# Antibody mutations against a Micromonospora malectin domain protein

The target was a malectin domain-containing carbohydrate-binding protein from Micromonospora, possibly just one domain of it.

Target sequence: MGLRRRQDACHEADIAGTQDDALFRTQRTGETFSYVFKNAPAGTYRIGLDFAEIEKVKAGKRAFDVLAGGKVLLYDHDVQAKVGALTADLNTVIVEHTGGDLKIELRREKGEGDPILNALKVQQDPRL

Starting antibody heavy and light variable domains, each numbered sequentially: VH: QVQLQESGPGLVAPSQSLSITCTVSGFSLTDYIVNWVRQPPGKGLEWLGMIFRDDMKVYNSALKSRLSISKDNSKSQVFLKMNSLHTDDTARYYCARVQSQRMAYWGQGTTLTVSS VL: DIVLTQSPASLSASVGETVTITCRASGNINGYLAWYQQKQGKSPQLLVYYASNLADGVPSRFSGSGSGTQYSLKINSLQPDDFGSYYCQHFTPMPLTFGGGTKLEIK

Every structure, and every gain, loss or lack of change reported here, was computed rather than measured.

## Step 1: light Tyr50→Gly and Asn53→Ser

Against the starting baseline, light Tyr50→Gly with Asn53→Ser was predicted to bind worse. In CDR-L2, Tyr50 had rested against the target's helical Ala81 and Lys82, while Asn53 hydrogen-bonded to their backbone. Glycine made no stable contact, and serine only grazed Ala81. The shorter residues probably could not reach the helix, though their separate effects were unresolved.

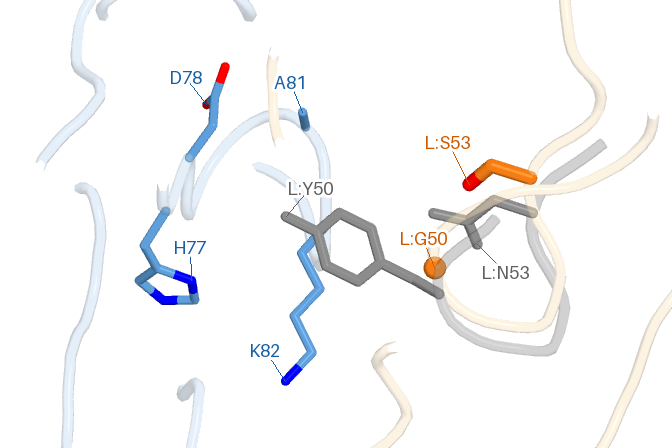
Light Tyr50→Gly and Asn53→Ser beside target His77, Asp78, Ala81 and Lys82, with old side chains gray, new ones orange and target residues blue. Each close-up shows one of several predicted models, with close polar atoms joined by dashes; only those that persist from model to model count as bonds in the text.

## Step 2: light Phe91→Tyr

Light Phe91→Tyr appeared beneficial to predicted binding and entered the baseline. Both CDR-L3 rings lay against target Tyr75, and the added hydroxyl had no evident target partner. Elsewhere, heavy Ile33 reached target Tyr75, heavy Val98 met target Asp76, and heavy Arg53 hydrogen-bonded to the target's Arg108 backbone. The benefit may therefore have been indirect.

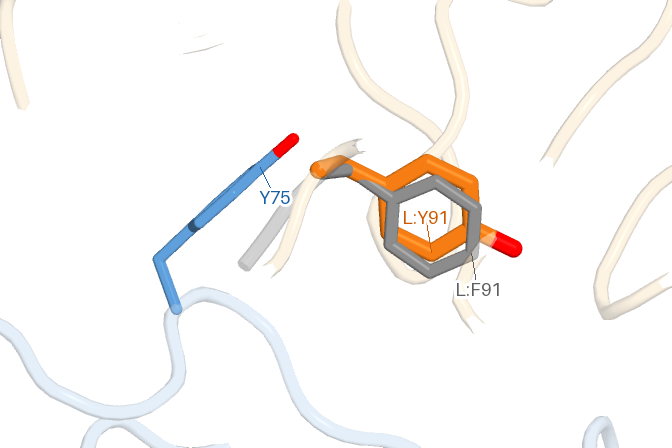
Light Phe91→Tyr beside target Tyr75.

## Step 3: heavy Met50→Trp and Gln101→Trp

For heavy Met50→Trp with Gln101→Trp, binding was expected to fall sharply, so the baseline stayed. Met50, in CDR-H2, had touched target Tyr75. Gln101, in CDR-H3, had lain along the target's Tyr75–His77 loop, hydrogen-bonding to Tyr75 and His77. The variant could not be placed reliably on the target. Crowding was plausible, but neither tryptophan could be singled out.

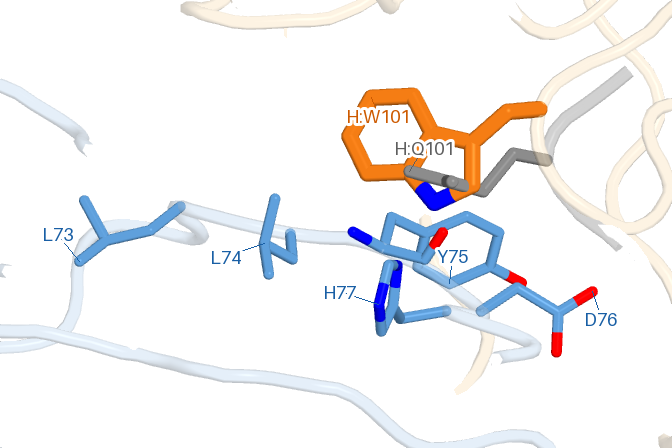
Heavy Gln101→Trp beside target Leu73 through His77.

## Step 4: light Leu96→Tyr

Compared with the baseline, light Leu96→Tyr was predicted to be far worse and was dropped. Leu96, in CDR-L3, had been among the side chains surrounding target Tyr75. With tyrosine there, no dependable binding arrangement emerged. A longer, rigid ring with a polar tip may have fitted poorly into this hydrophobic cluster.

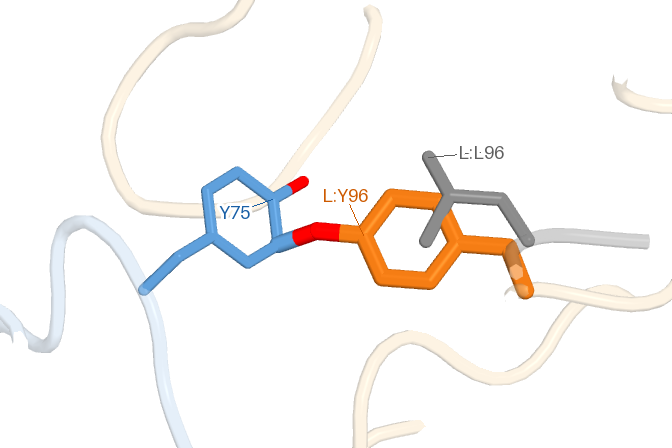
Light Leu96→Tyr beside target Tyr75.

## Step 5: heavy Arg53→Phe

Heavy Arg53→Phe appeared detrimental to predicted binding and was not kept. This CDR-H2 arginine had hydrogen-bonded to the backbone of target Arg108 and Glu109, despite lying near Arg108's like charge. Phenylalanine leaned against target Arg107 and Glu109 without those bonds. Losing the hydrogen bonds apparently outweighed any relief from repulsion.

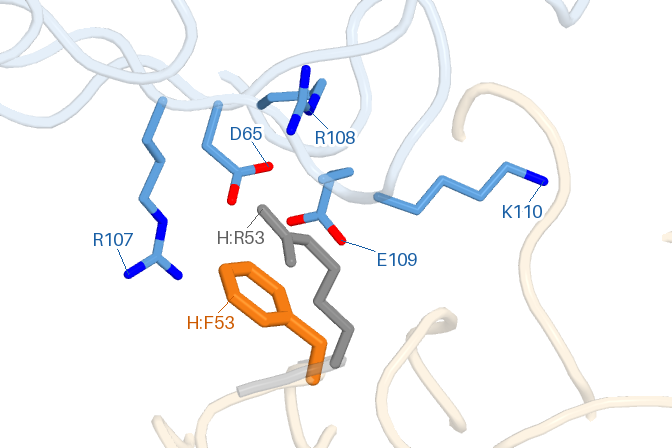
Heavy Arg53→Phe near target Asp65 and Arg107 through Lys110.

## Step 6: heavy Phe52→Tyr

For heavy Phe52→Tyr, the expectation was a large fall in binding, leaving the baseline unchanged. Phe52, in CDR-H2, had contacted target Asp65, Val72 and Tyr75. Tyrosine gained a hydrogen bond to Asp65 but lost Tyr75, and heavy Gln101 gave up part of its hydrogen bonding to target Tyr75 and its bond to His77. Accommodating the hydroxyl seemed to disturb the central loop contacts.

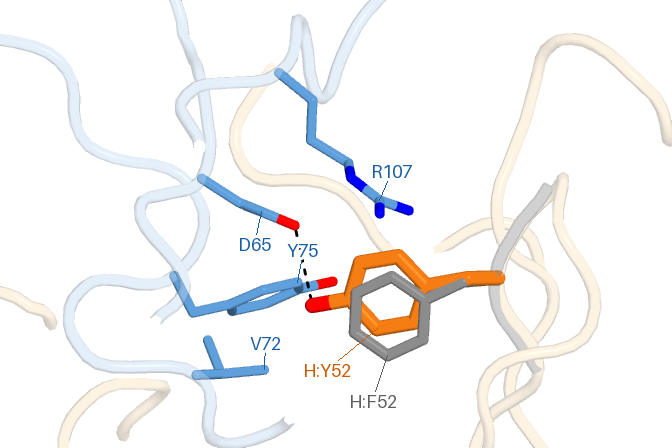
Heavy Phe52→Tyr near target Asp65, Val72, Tyr75 and Arg107, with the old binder laid onto the new pose.

## Step 7: light Pro93→Gly

Relative to the baseline, light Pro93→Gly was predicted to bind better and was carried forward. The CDR-L3 proline had made no lasting target contact, whereas glycine formed a backbone-to-backbone hydrogen bond with Leu73 in a target strand. Glycine has the backbone NH and flexibility that proline lacks, which may have allowed this pairing. Light Asn30 also gained a hydrogen bond to target Lys82, although light Thr92 left target Leu74.

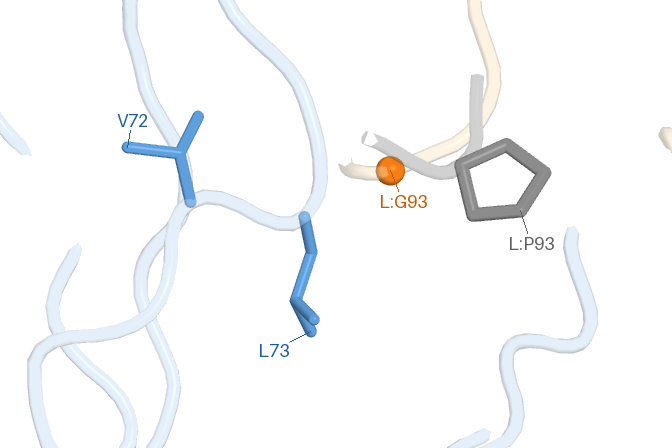
Light Pro93→Gly beside target Val72 and Leu73.

## Step 8: heavy Gln101→Trp and light Tyr50→Lys

Heavy Gln101→Trp with light Tyr50→Lys appeared highly detrimental to predicted binding and was discarded. These mutations replaced the glutamine bonded to target Tyr75 and His77, and the ring against target Ala81 and Lys82. No trustworthy complex resulted. Trp101 was shared with step 3, making it a suspect, but it was never tested alone, and Lys50 might also have been repelled by target Lys82.

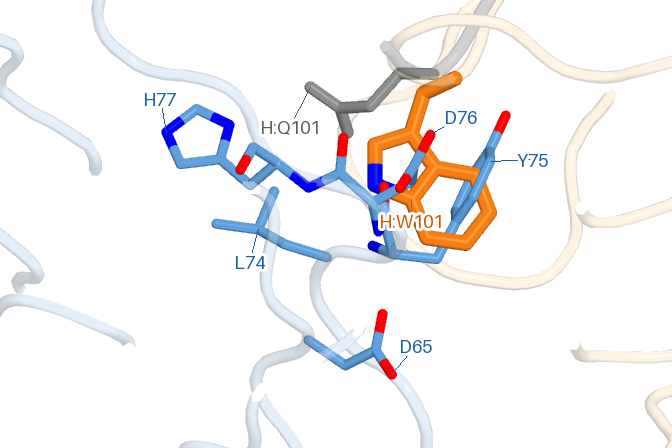
Heavy Gln101→Trp near target Asp65 and Leu74 through His77, with the variant laid onto the earlier design's pose.

## Step 9: heavy Arg53→Gln

For heavy Arg53→Gln, binding was expected to fall, so arginine stayed. In this baseline, Arg53 formed salt bridges with target Asp76 and Glu109, hydrogen-bonded to the Glu109 backbone and touched target Lys110. Glutamine merely rested against Glu109. Together with the phenylalanine result, this suggested that the acidic patch favored a long, positively charged hydrogen-bond donor.

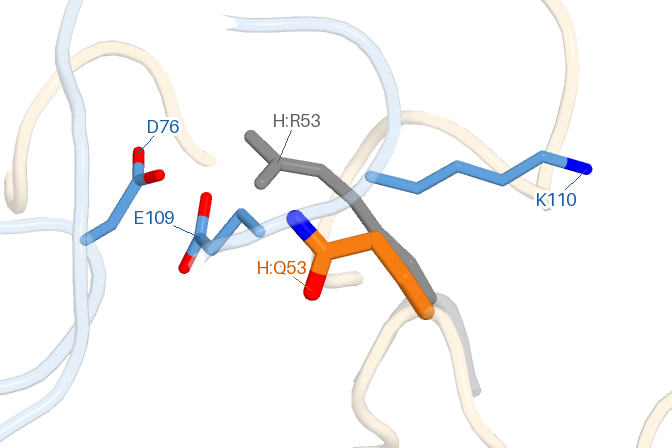
Heavy Arg53→Gln beside target Asp76, Glu109 and Lys110.

## Step 10: light Gly31→Asn and Tyr32→Asn

Against the baseline, light Gly31→Asn with Tyr32→Asn was predicted to be better, and both CDR-L1 mutations were kept. Gly31 had lacked a stable contact, and Asn31 only brushed target Lys82. Asn32 retained the tyrosine's hydrogen bonds to target Lys82 and Asn91 while shedding its ring contacts, including those with Leu74 and His77.

Light Asn30, Tyr50 and Thr92 gained contacts with target Asn91, Asp78 and Val93, respectively. A smaller residue may have let the light chain settle more favorably, but neither mutation could be credited alone.

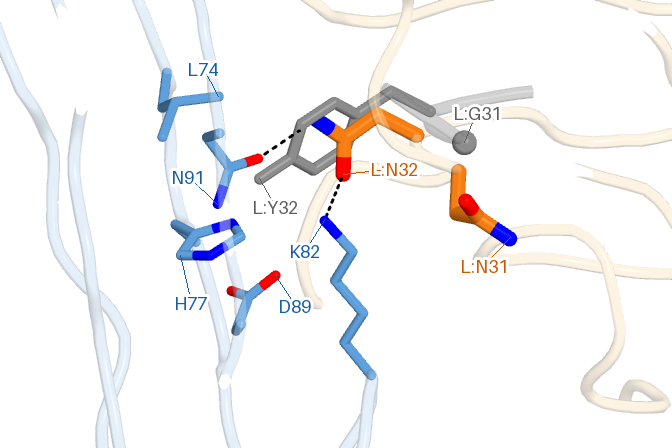
Light Gly31→Asn and Tyr32→Asn near target Leu74, His77, Lys82, Asp89 and Asn91.

## Step 11: light Thr92→Ile

Light Thr92→Ile appeared inconsequential for predicted binding and was not adopted. In CDR-L3, threonine had touched target Val93, and isoleucine extended that contact to Leu74 and Asn91. Meanwhile, heavy Gln101 lost a hydrogen bond to the target's Tyr75 backbone, and light Asn30 gained one to the target's Leu90 backbone. These changes may have roughly cancelled.

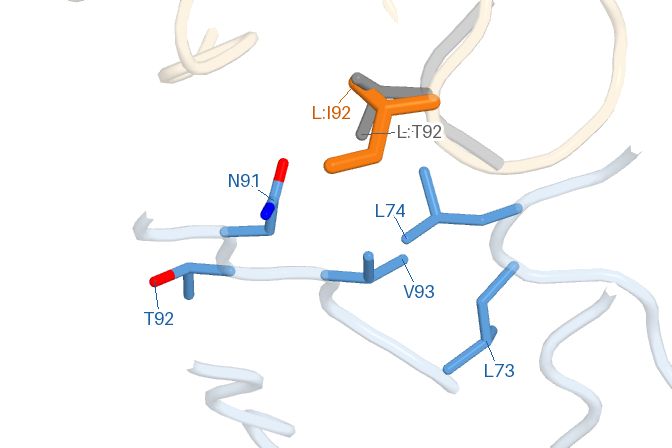
Light Thr92→Ile near target Leu73, Leu74, Asn91, Thr92 and Val93.

## Step 12: heavy Asp54→Asn

For heavy Asp54→Asn, binding was expected to hold, and the baseline kept aspartate. The CDR-H2 salt bridge with target Arg107 gave way to a glancing contact, and heavy Met56 also lost touch with Arg107. That salt bridge apparently contributed little, as can happen when water competes for the charges.

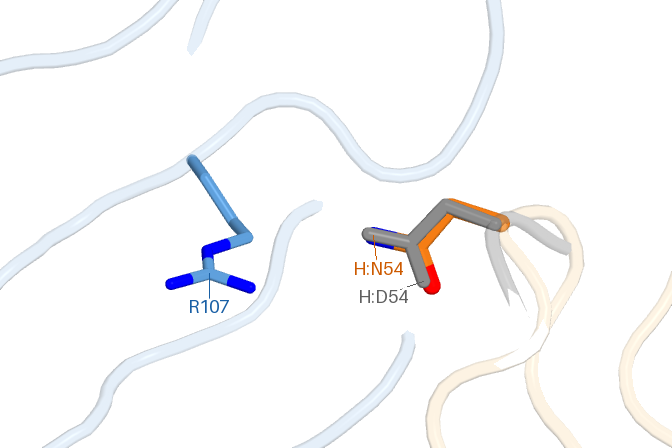
Heavy Asp54→Asn beside target Arg107.

## Step 13: heavy Ile33→Tyr

Heavy Ile33→Tyr was predicted to be about equivalent to the baseline, which was retained. In CDR-H1, tyrosine preserved isoleucine's contact with target Tyr75, reached Asp76 and Glu109, and hydrogen-bonded to Asp65. Heavy Asp31 also gained a salt bridge with target Lys110. However, heavy Arg53 and Val98 lost close packing with target Glu109 and Asp76, respectively, so the ring perhaps partly displaced its neighbors.

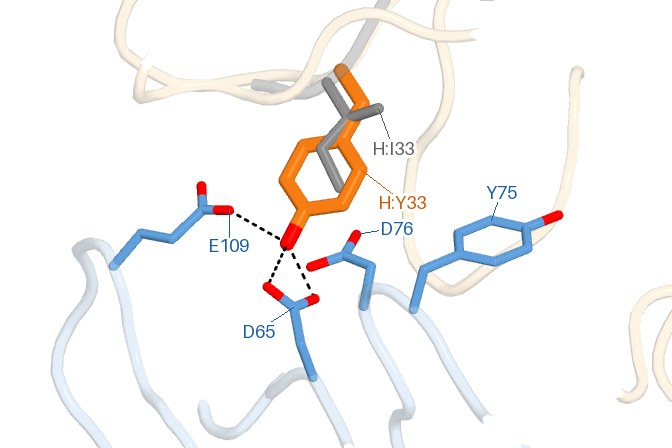
Heavy Ile33→Tyr near target Asp65, Tyr75, Asp76 and Glu109.

## Step 14: light Thr92→Lys

Light Thr92→Lys appeared strongly detrimental to predicted binding and was rejected. Lysine lost the contact with target Val93 and only skimmed the target's own Thr92. Light Asn30 and Asn32 also lost their hydrogen bonds to target Lys82. Since threonine and isoleucine both served here, a long, charged side chain probably suited this partly hydrophobic surface poorly and unsettled CDR-L1.

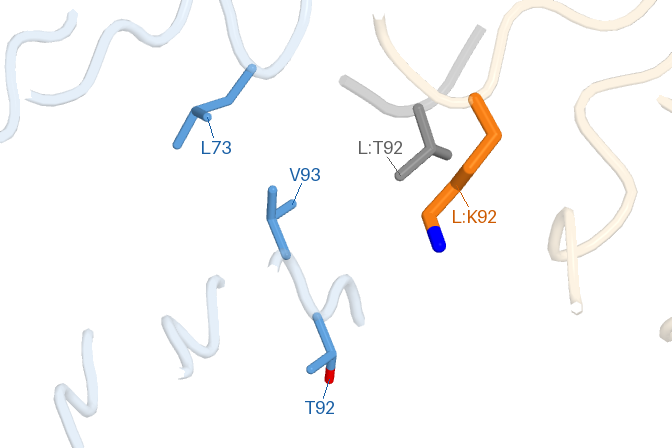
Light Thr92→Lys near target Leu73, Thr92 and Val93.

## The final design

The best design was the baseline from step 10, carrying light Gly31→Asn, Tyr32→Asn, Phe91→Tyr and Pro93→Gly with an unchanged heavy chain. It was predicted to bind far better than the start, with a confidently modelled interface.

Final sequences: VH: QVQLQESGPGLVAPSQSLSITCTVSGFSLTDYIVNWVRQPPGKGLEWLGMIFRDDMKVYNSALKSRLSISKDNSKSQVFLKMNSLHTDDTARYYCARVQSQRMAYWGQGTTLTVSS VL: DIVLTQSPASLSASVGETVTITCRASGNINNNLAWYQQKQGKSPQLLVYYASNLADGVPSRFSGSGSGTQYSLKINSLQPDDFGSYYCQHYTGMPLTFGGGTKLEIK

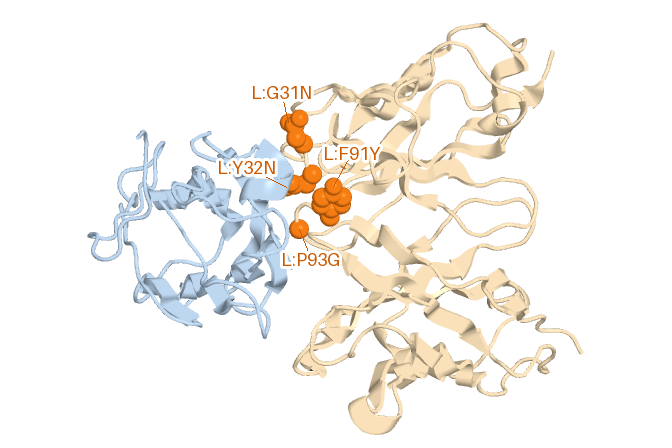
The final complex, with the target pale blue, the binder pale orange and side chains differing from the start as orange spheres.

## What this target wants from a binder

The predictions favored a close fit around target Tyr75, supplied by heavy Ile33, Met50, Phe52 and Val98 and light Tyr91, Met94 and Leu96. Heavy Ser100 and Gln101 added hydrogen bonds along the target's Tyr75–Asp78 loop. Tyrosine helped at light 91 and was tolerated at heavy 33, but was strongly disfavored at heavy 52 and light 96.

Around this core, they favored arginine at heavy 53 facing target Asp76 and Glu109, glycine at light 93 for backbone pairing with target Leu73, and an uncharged, branched residue at light 92. Near target Ala81, Lys82 and Asn91, they preferred the light Asn31 and Asn32 pair, with light Tyr50 and Asn53 retained. The charge at heavy 54 seemed dispensable.

The other changes to avoid, by these predictions, were phenylalanine or glutamine at heavy 53, lysine at light 92, shortening light 50 and 53 together, and either tested combination containing heavy Trp101.